Side-chain replacements in a minibinder against a Cytophagia pyrophosphokinase

The target is 2-amino-4-hydroxy-6-hydroxymethyldihydropteridine pyrophosphokinase from Cytophagia.

Target sequence: MTQHLFLSLGGNLGNTREIFEGAYPHIEKKIGKIAVYSSIYQTEAWGPIPQADFLNQVLLVSTSLKPEACLTELLEIERQFGRERKERWGPRTLDLDILYYGDVIIAASDLSIPHPRIAERKFILTPLAEIAPLFEDPTSRKSMTALLAACADESQVNRSV

Starting binder sequence: MKEHFKHLYDVLLEENGHYASLAKGMKTEEGRRLYSQLKKIKEKMDSLKSLVEKEEDDDIVLAYLQLLINVYFELSKVAEKVQNLYEKLKRENQ

The two are predicted to dock like this:
């Protein structure tokens, strides 16, 4: 049975647009068909280390993989693109995060669905509200539009061409 | 935005065709109702495609894309019903 996987892409190290484009065929081969691409959004990099602004994108993926298998494949794709977490606030080549998996709720030590910080992050809610304004968070029962309107994050999130 | 619209349209066209063929092939009254729903979904998709092809305003194209994304969710619900009916009939023939 296929499910709706909302997947977050993020990065600010290297040519991030080309890195996202390079990741798309890996996502389709390993996880499932990309049905929708959000716009790519730009946000100011935050933290004590100077670095380039972050680009973020949300994908809607149709997958027959179980959530745990999705996580395994996403971690492998991140590894292939040279993800290193040597500094908490340092540059990132490619981050892949599961935001939602249909209306599933999982709270395990190595997997949390919905992603626990969606409601706090304007750079996630902005692309979500773009592509799925009426989709409801299974925990809060609020739409993406309602979550964005209630979000306290005042970060500047601009659509990048 | 038209590139993203066309991509989603092509995904939906393939999915709609697959499930429409499956629904029609089961030759049951429920299958016929599901096939009819898939035909109506196809009509919505084609109407949106026609509107996008004429449109030059990127914000309006984005609005049409959002409507097509709603069709994606609608198709997914009908597709689930088709798949469930198929599995039910398969079990009954074992």
């Amino acid at each position: 049975m296929t499910q709706h996987l909302f997947l977050s892409l993020g990065g600010n190290l290297g040519n991030t647009r080309e890195i996202f484009e390079g990741a798309y065929p890996h996502i389709e081969k390993k996880i499932g068909k990309i049905a929708v691409y959000s716009s790519i959004y730009q946000t100011e990099a935050w933290g004590p280390i100077p670095q380039a602004d972050f680009l973020n994108q949300v994908l809607l993926v149709s997958t027959s993989l179980k959530p745990e298998a999705c996580l395994t494949e996403l971690l492998e794709i991140e590894r292939q693109f040279g993800r290193e977490r040597k500094e908490r606030w340092g540059p990132r080549t490619l981050d892949l995060d599961i935001l939602y998996y249909g209306d599933v709720i999982i709270a395990a030590s190595d997997l949390s669905i919905p992603h626990p910080r969606i409601a706090e992050r304007k750079f996630i809610l902005t692309p979500l509200a773009e592509i799925a304004p009426l989709f409801e968070d299974p925990t809060s029962r609020k739409s993406m539009t309602a979550l964005l309107a209630a979000c306290a994050d005042e970060s500047q999130v601009n659509r990048s061409v | 935005m038209k590139e993203h619209f066309k991509h989603l349209y092509d995904v939906l066209l393939e999915e709609n065709g697959h499930y429409a063929s499956l629904a029609k092939g089961m030759k049951t009254e429920e299958g016929r109702r599901l096939y009819s729903q898939l035909k109506k979904i196809k009509e919505k998709m084609d109407s949106l495609k026609s509107l996008v092809e004429k449109e030059e305003d990127d914000d309006i194209v984005l609005a049409y894309l959002q409507l097509l994304i709603n069709v994606y969710f609608e198709l997914s619900k009908v597709a689930e019903k088709v798949q469930n009916l198929y599995e039910k009939l398969k079990r009954e023939n074992q």

Nothing here is measured by assay; all structures and effects on binding are a model's predictions.

Round 1. Replacing Ile69 with Val, in the binder's third helix, likely makes a tighter binder than the starting design. Isoleucine rests against target Val36 and Ile131, whereas valine, one carbon smaller, only grazes these residues, Leu60 and Ala132. Binder His7, Gln66 and Phe73 gain contacts with target Ala35, Pro133 and Phe135, respectively, although binder Tyr72 loses a hydrogen bond to target His4. The smaller side chain may let its neighbours settle closer. Val69 is carried forward.

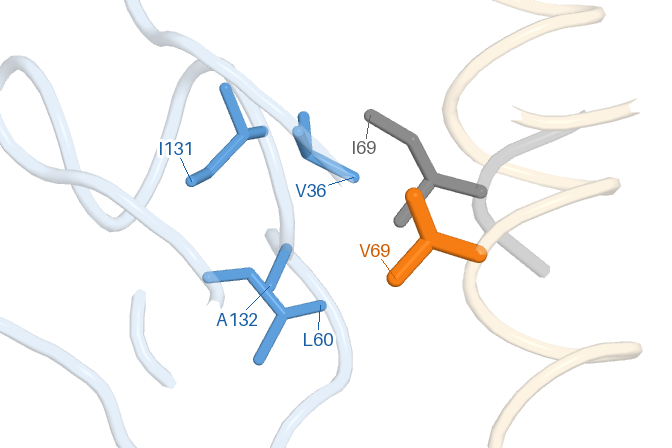
Ile69 to Val, with the old side chain in gray, the new one in orange, and target Val36, Leu60, Ile131 and Ala132 in blue. In every panel, a dashed line is a polar contact in that particular model; some don't hold up in repeat predictions, and the text doesn't count them.

Round 2. Phe73 to His, in the third helix, is predicted to be strongly unfavorable for binding. Phenylalanine lies among target His4, Phe6, Leu60 and Phe135, while the histidine variant cannot be placed reliably on the target. A smaller, polar ring probably suits this largely hydrophobic patch poorly, and Phe73 stays.

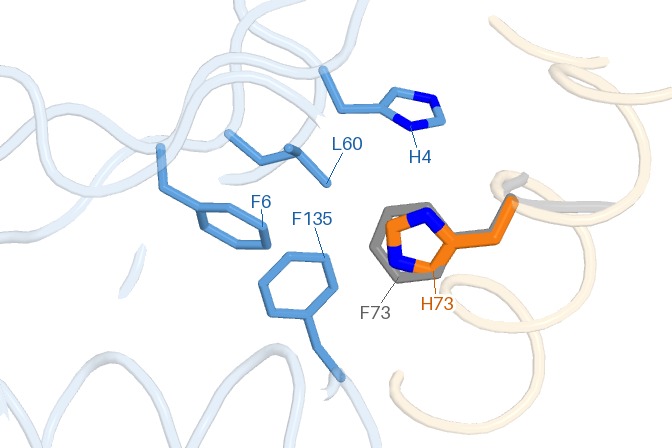
Phe73 to His, overlaid on the earlier design's pose, with target His4, Phe6, Leu60 and Phe135.

Round 3. With Val11 changed to Trp in the first helix, predicted binding is roughly preserved. Valine contacts target Lys33 and Ala35; tryptophan keeps Lys33 but exchanges Ala35 for Ser62. The hydrogen bond from binder Tyr72 also shifts from target Ser62 to target His4. These exchanges appear to cancel, and the replacement is not kept.

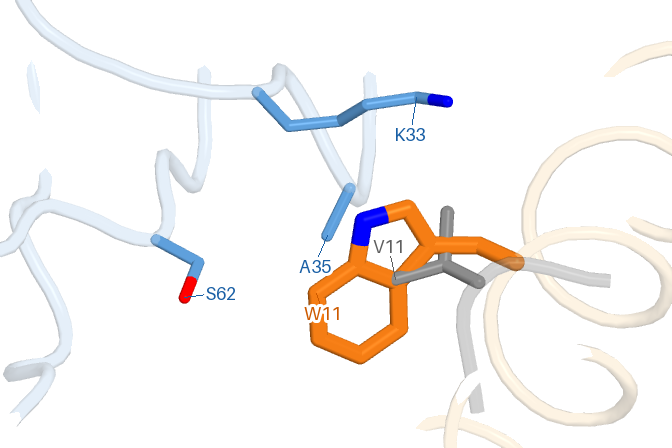
Val11 to Trp beside target Lys33, Ala35 and Ser62.

Round 4. His7 to Arg, in the first helix, likely leaves the binder neither tighter nor looser than the best design so far. Both side chains hydrogen-bond to the backbone of target Ile34 and contact Ala35. Arginine adds a salt bridge to target Glu28 and packing against Tyr37, but brings its positive charge near target Lys33. That repulsion may offset the gains, and His7 remains.

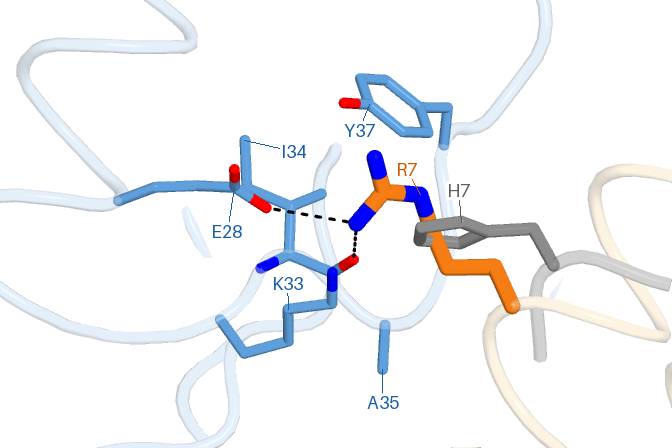
His7 to Arg among target Glu28, Lys33, Ile34, Ala35 and Tyr37.

Round 5. Asn84 to Tyr, in the third helix, has essentially no computed effect on binding. Asparagine only brushes target Met1, and tyrosine finds no lasting partner. The position seems too peripheral for a larger side chain to matter, and the design keeps Asn84.

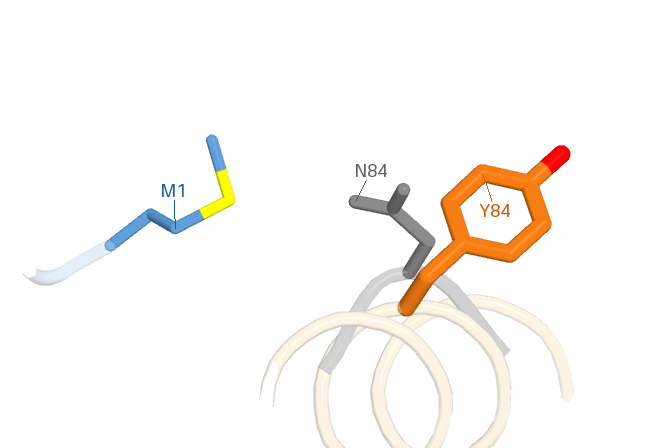
Asn84 to Tyr, shown with target Met1.

Round 6. In the Phe73 to Asn mutant, predicted binding is greatly diminished. The phenyl ring contacts target His4, Phe6, Leu60 and Phe135, and without it no dependable binding mode emerges. A short, polar amide presumably cannot cover this nonpolar surface, in line with the histidine result. Phe73 is retained.

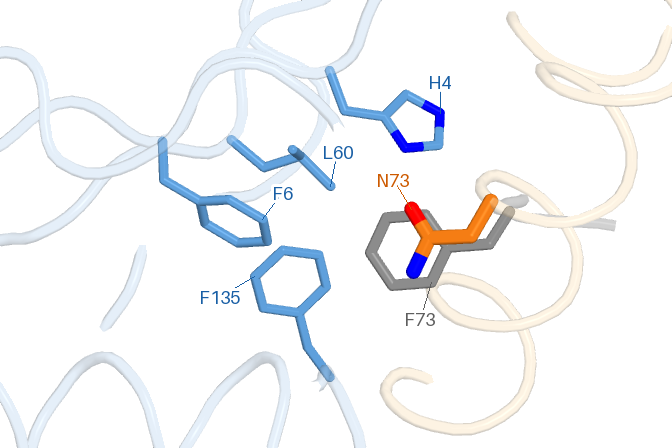
Phe73 to Asn, with target His4, Phe6, Leu60 and Phe135.

Round 7. Leu62 to Arg, in the binder's third helix, is expected to make binding neither appreciably tighter nor looser. Leucine leans on target Glu130. Arginine forms a salt bridge with that residue and a hydrogen bond to target Ser39, but also lies against the like-charged target Arg159. Repulsion and the cost of shedding water may consume the benefit. Leu62 stays.

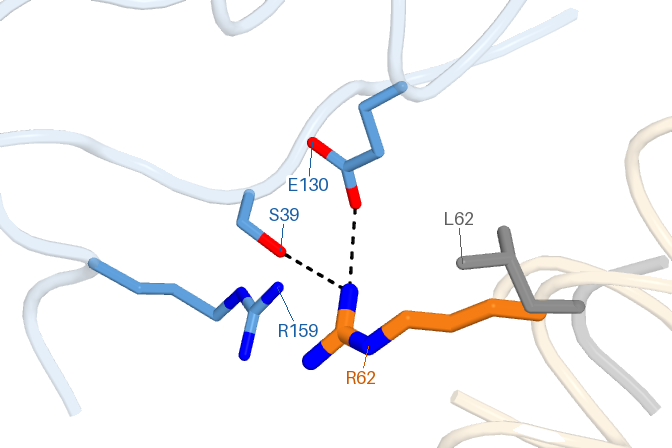
Leu62 to Arg near target Ser39, Glu130 and Arg159.

Round 8. Tyr72 to Gln, in the third helix, is modelled as highly unfavorable. Tyrosine sits against target His4, Ala35 and Leu60 and hydrogen-bonds to target Ser62, whereas the glutamine variant has no trustworthy placement. Glutamine can also form hydrogen bonds, so the missing ring is the likelier cause. The replacement is dropped.

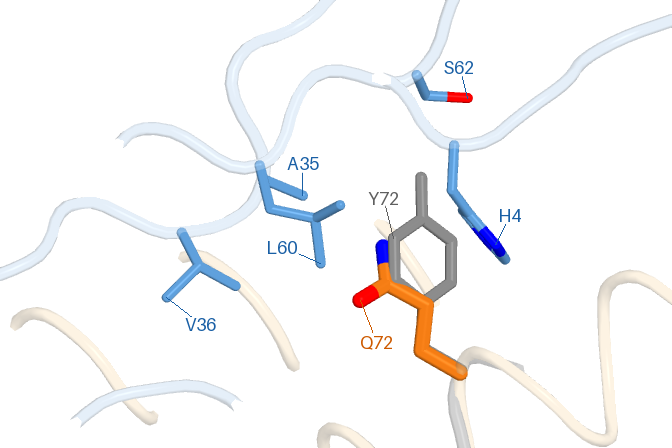
Tyr72 to Gln, overlaid on the earlier design's pose, with target His4, Ala35, Val36, Leu60 and Ser62.

Round 9. Changing His7 to Asp sharply diminishes predicted binding. Histidine hydrogen-bonds to the backbone of target Ile34 and packs against Ala35; aspartate loses the bond and scarcely reaches Ala35. Since arginine keeps the bond and is tolerated, this position probably needs a hydrogen-bond donor of sufficient length. His7 is kept.

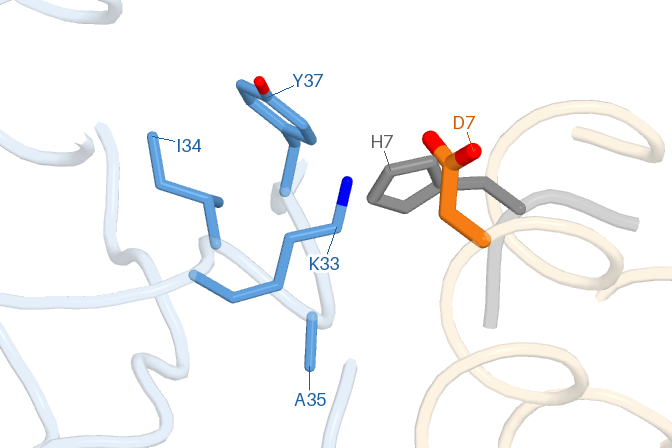
His7 to Asp beside target Lys33, Ile34, Ala35 and Tyr37.

Round 10. Leu8 to Ala, in the first helix, likely gives a tighter binder than the best design so far. Leucine presses on target Ala35 and Val36, which alanine merely skims. Binder Glu15 gains a hydrogen bond to target Ser62, binder Leu65 meets target Val36, and binder Val69 takes over from Phe73 against target Leu60. Removing bulk may let the helices seat better on the target's strands. Ala8 is carried forward with Val69.

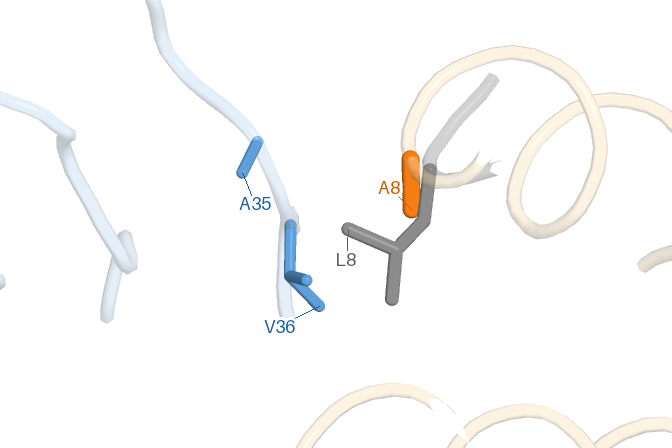
Leu8 to Ala opposite target Ala35 and Val36.

Round 11. Val69 to Ile, which restores the starting residue, is computed to be very unfavorable. Valine here contacts target Leu60, and isoleucine adds Val36 and Ile131, yet binder Leu62 and Leu65 lose their respective contacts with target Glu130 and Val36. As round 1 suggests, extra packing at this position may come at the expense of the surrounding fit. Val69 remains.

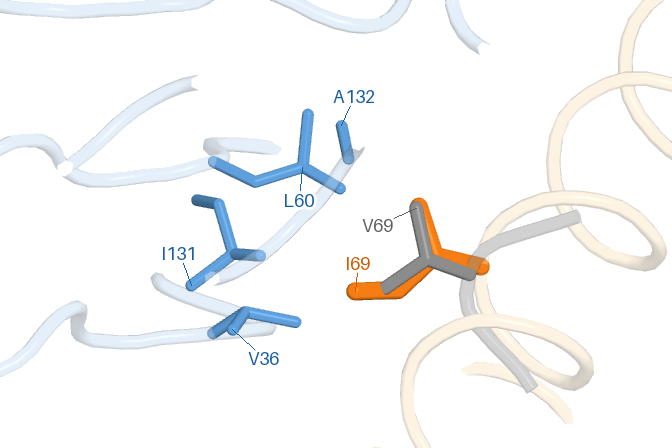
Val69 to Ile among target Val36, Leu60, Ile131 and Ala132.

Round 12. In the Val69 to Met mutant, modelled binding is much diminished. Methionine rests on target Val36 in place of valine's contact with target Leu60. Its flexibility evidently does not compensate, and the poor showing of both larger residues suggests that space here is limited. The design keeps valine.

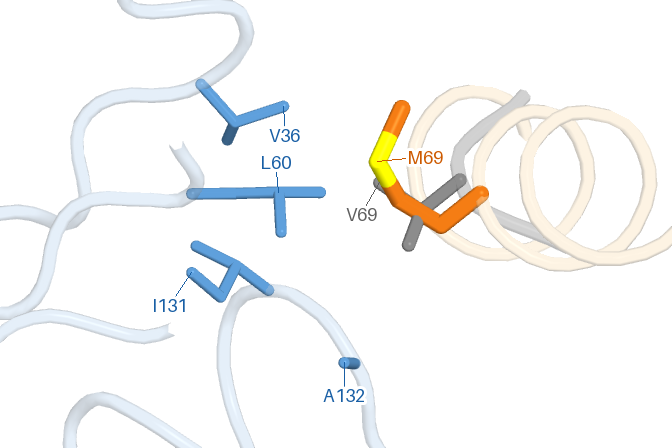
Val69 to Met, with target Val36, Leu60, Ile131 and Ala132.

Round 13. Leu62 to Asn is expected to make a looser binder. Leucine's packing against target Glu130 dwindles to a marginal contact, and binder Leu65 loses touch with target Val36. Given that arginine is tolerated, the position seems to need reach and some aliphatic surface more than strict hydrophobicity. Leu62 is retained.

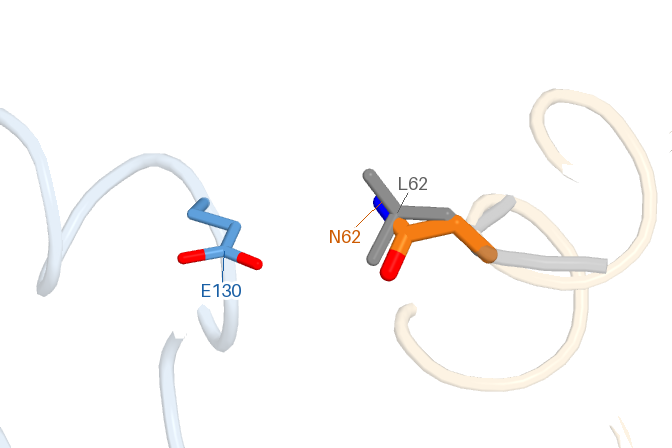
Leu62 to Asn next to target Glu130.

Round 14. Val11 to Phe is predicted to be favorable for binding. Valine at this stage contacts only target Ala35, while phenylalanine spans Lys33, Ala35 and Ser62. Binder His4 gains packing against target Tyr37 and a hydrogen bond to its backbone, although binder His7, Glu15 and Leu65 each give up a contact. Unlike tryptophan, phenylalanine reaches target Ser62 without leaving Ala35. This may explain the difference, though the tryptophan variant also carries Leu8. Phe11 is carried forward.

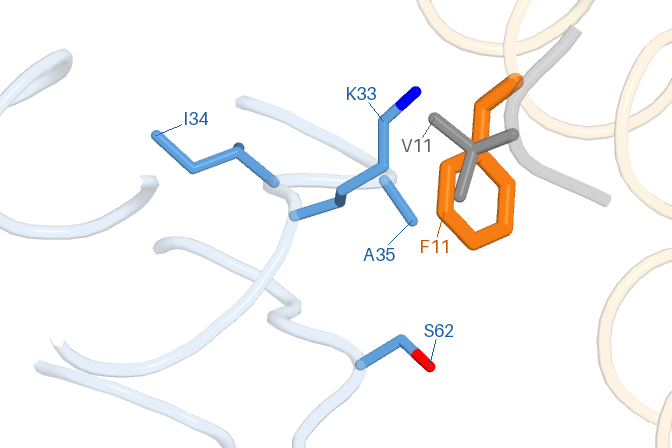
Val11 to Phe beside target Lys33, Ile34, Ala35 and Ser62.

Round 15. With Tyr72 changed to Trp, computed binding is diminished. Tryptophan keeps tyrosine's packing against target His4, Ala35 and Leu60 and adds Ser62, but lacks its hydrogen bond to target His4. The binder's own His4 also lets go of target Tyr37. The larger ring may cover the site while disturbing the fit elsewhere, and Tyr72 stays.

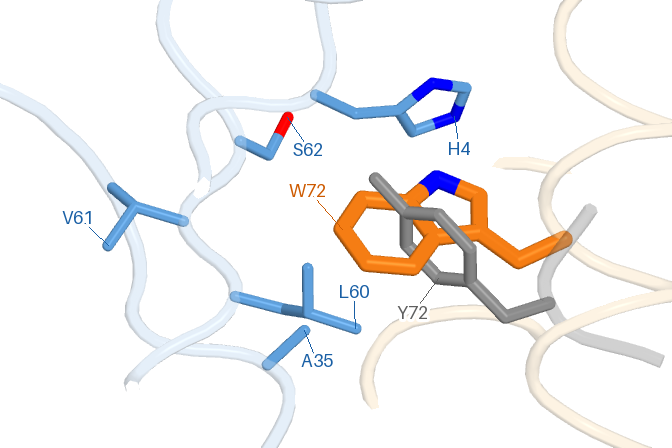
Tyr72 to Trp among target His4, Ala35, Leu60, Val61 and Ser62.

Round 16. Tyr72 to Lys likely makes a far looser binder than the best design so far. Tyrosine hydrogen-bonds to target His4 and lies against it, Ala35 and Leu60; the lysine variant yields no reliable complex to compare. A flexible, charged chain is plausibly a poor substitute for a ring on this partly nonpolar surface. Tyr72 is kept.

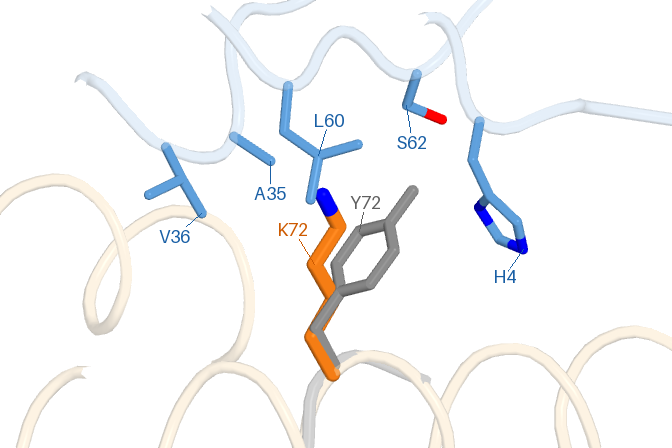
Tyr72 to Lys, overlaid on the earlier design's pose, with target His4, Ala35, Val36, Leu60 and Ser62.

Round 17. Leu65 to Phe, in the third helix, has a favorable predicted effect on binding. Leucine hardly reaches target Val36, whereas phenylalanine settles against both Val36 and Ile131. Binder Gln66 gains a hydrogen bond to the backbone of target Ala129, while binder Leu62 loses its contact with target Glu130. The ring probably fills hydrophobic space that leucine leaves open. Phe65 is adopted.

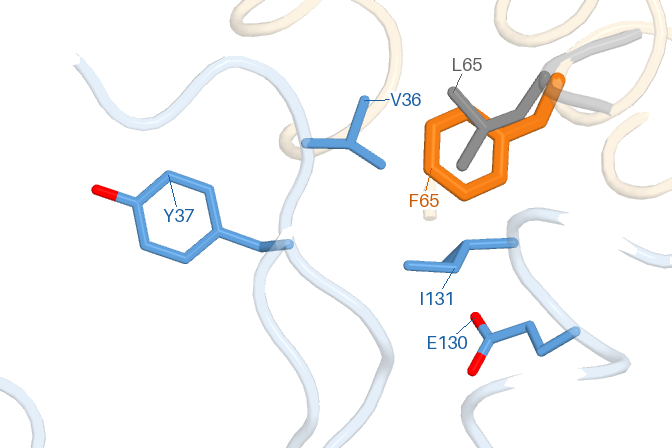
Leu65 to Phe near target Val36, Tyr37, Glu130 and Ile131.

The best design overall is that of round 17, combining Leu8 to Ala, Val11 to Phe, Leu65 to Phe and Ile69 to Val. It is predicted to bind far better than the starting design, and its interface is modelled with confidence.

Final binder sequence: MKEHFKHAYDFLLEENGHYASLAKGMKTEEGRRLYSQLKKIKEKMDSLKSLVEKEEDDDIVLAYFQLLVNVYFELSKVAEKVQNLYEKLKRENQ

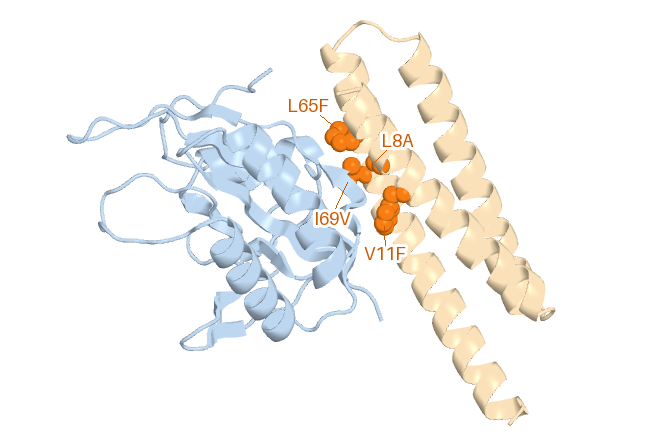
The whole final complex, with the target in pale blue, the binder in pale orange, and side chains that differ from the start as orange spheres.

The predictions favor a binder whose first and third helices combine aromatic rings with small side chains. On the third helix, Phe73 covers target His4, Phe6 and Phe135, Tyr72 covers target His4, Ala35 and Leu60, and Phe65 joins the compact Val69 against target Val36 and Ile131. On the first helix, Phe11 spans target Lys33, Ala35 and Ser62, and alanine is preferred to leucine at position 8.

Polar contacts accompany this packing. Binder position 7 appears to need a donor, histidine or arginine, that reaches the backbone of target Ile34. In the final model, binder His4 also bonds to the backbone of target Tyr37, binder Gln66 bonds to that of target Ala129 and Glu130, and binder Glu14 forms a salt bridge with target Lys33, although no round tests these residues directly.

New salt bridges beside like charges bring no predicted gain, nor does a ring at the peripheral binder position 84. The choices the predictions argue against are small polar residues at binder position 73, nonaromatic residues or, less severely, tryptophan at 72, side chains larger than valine at 69, aspartate at 7, and a short polar side chain at 62.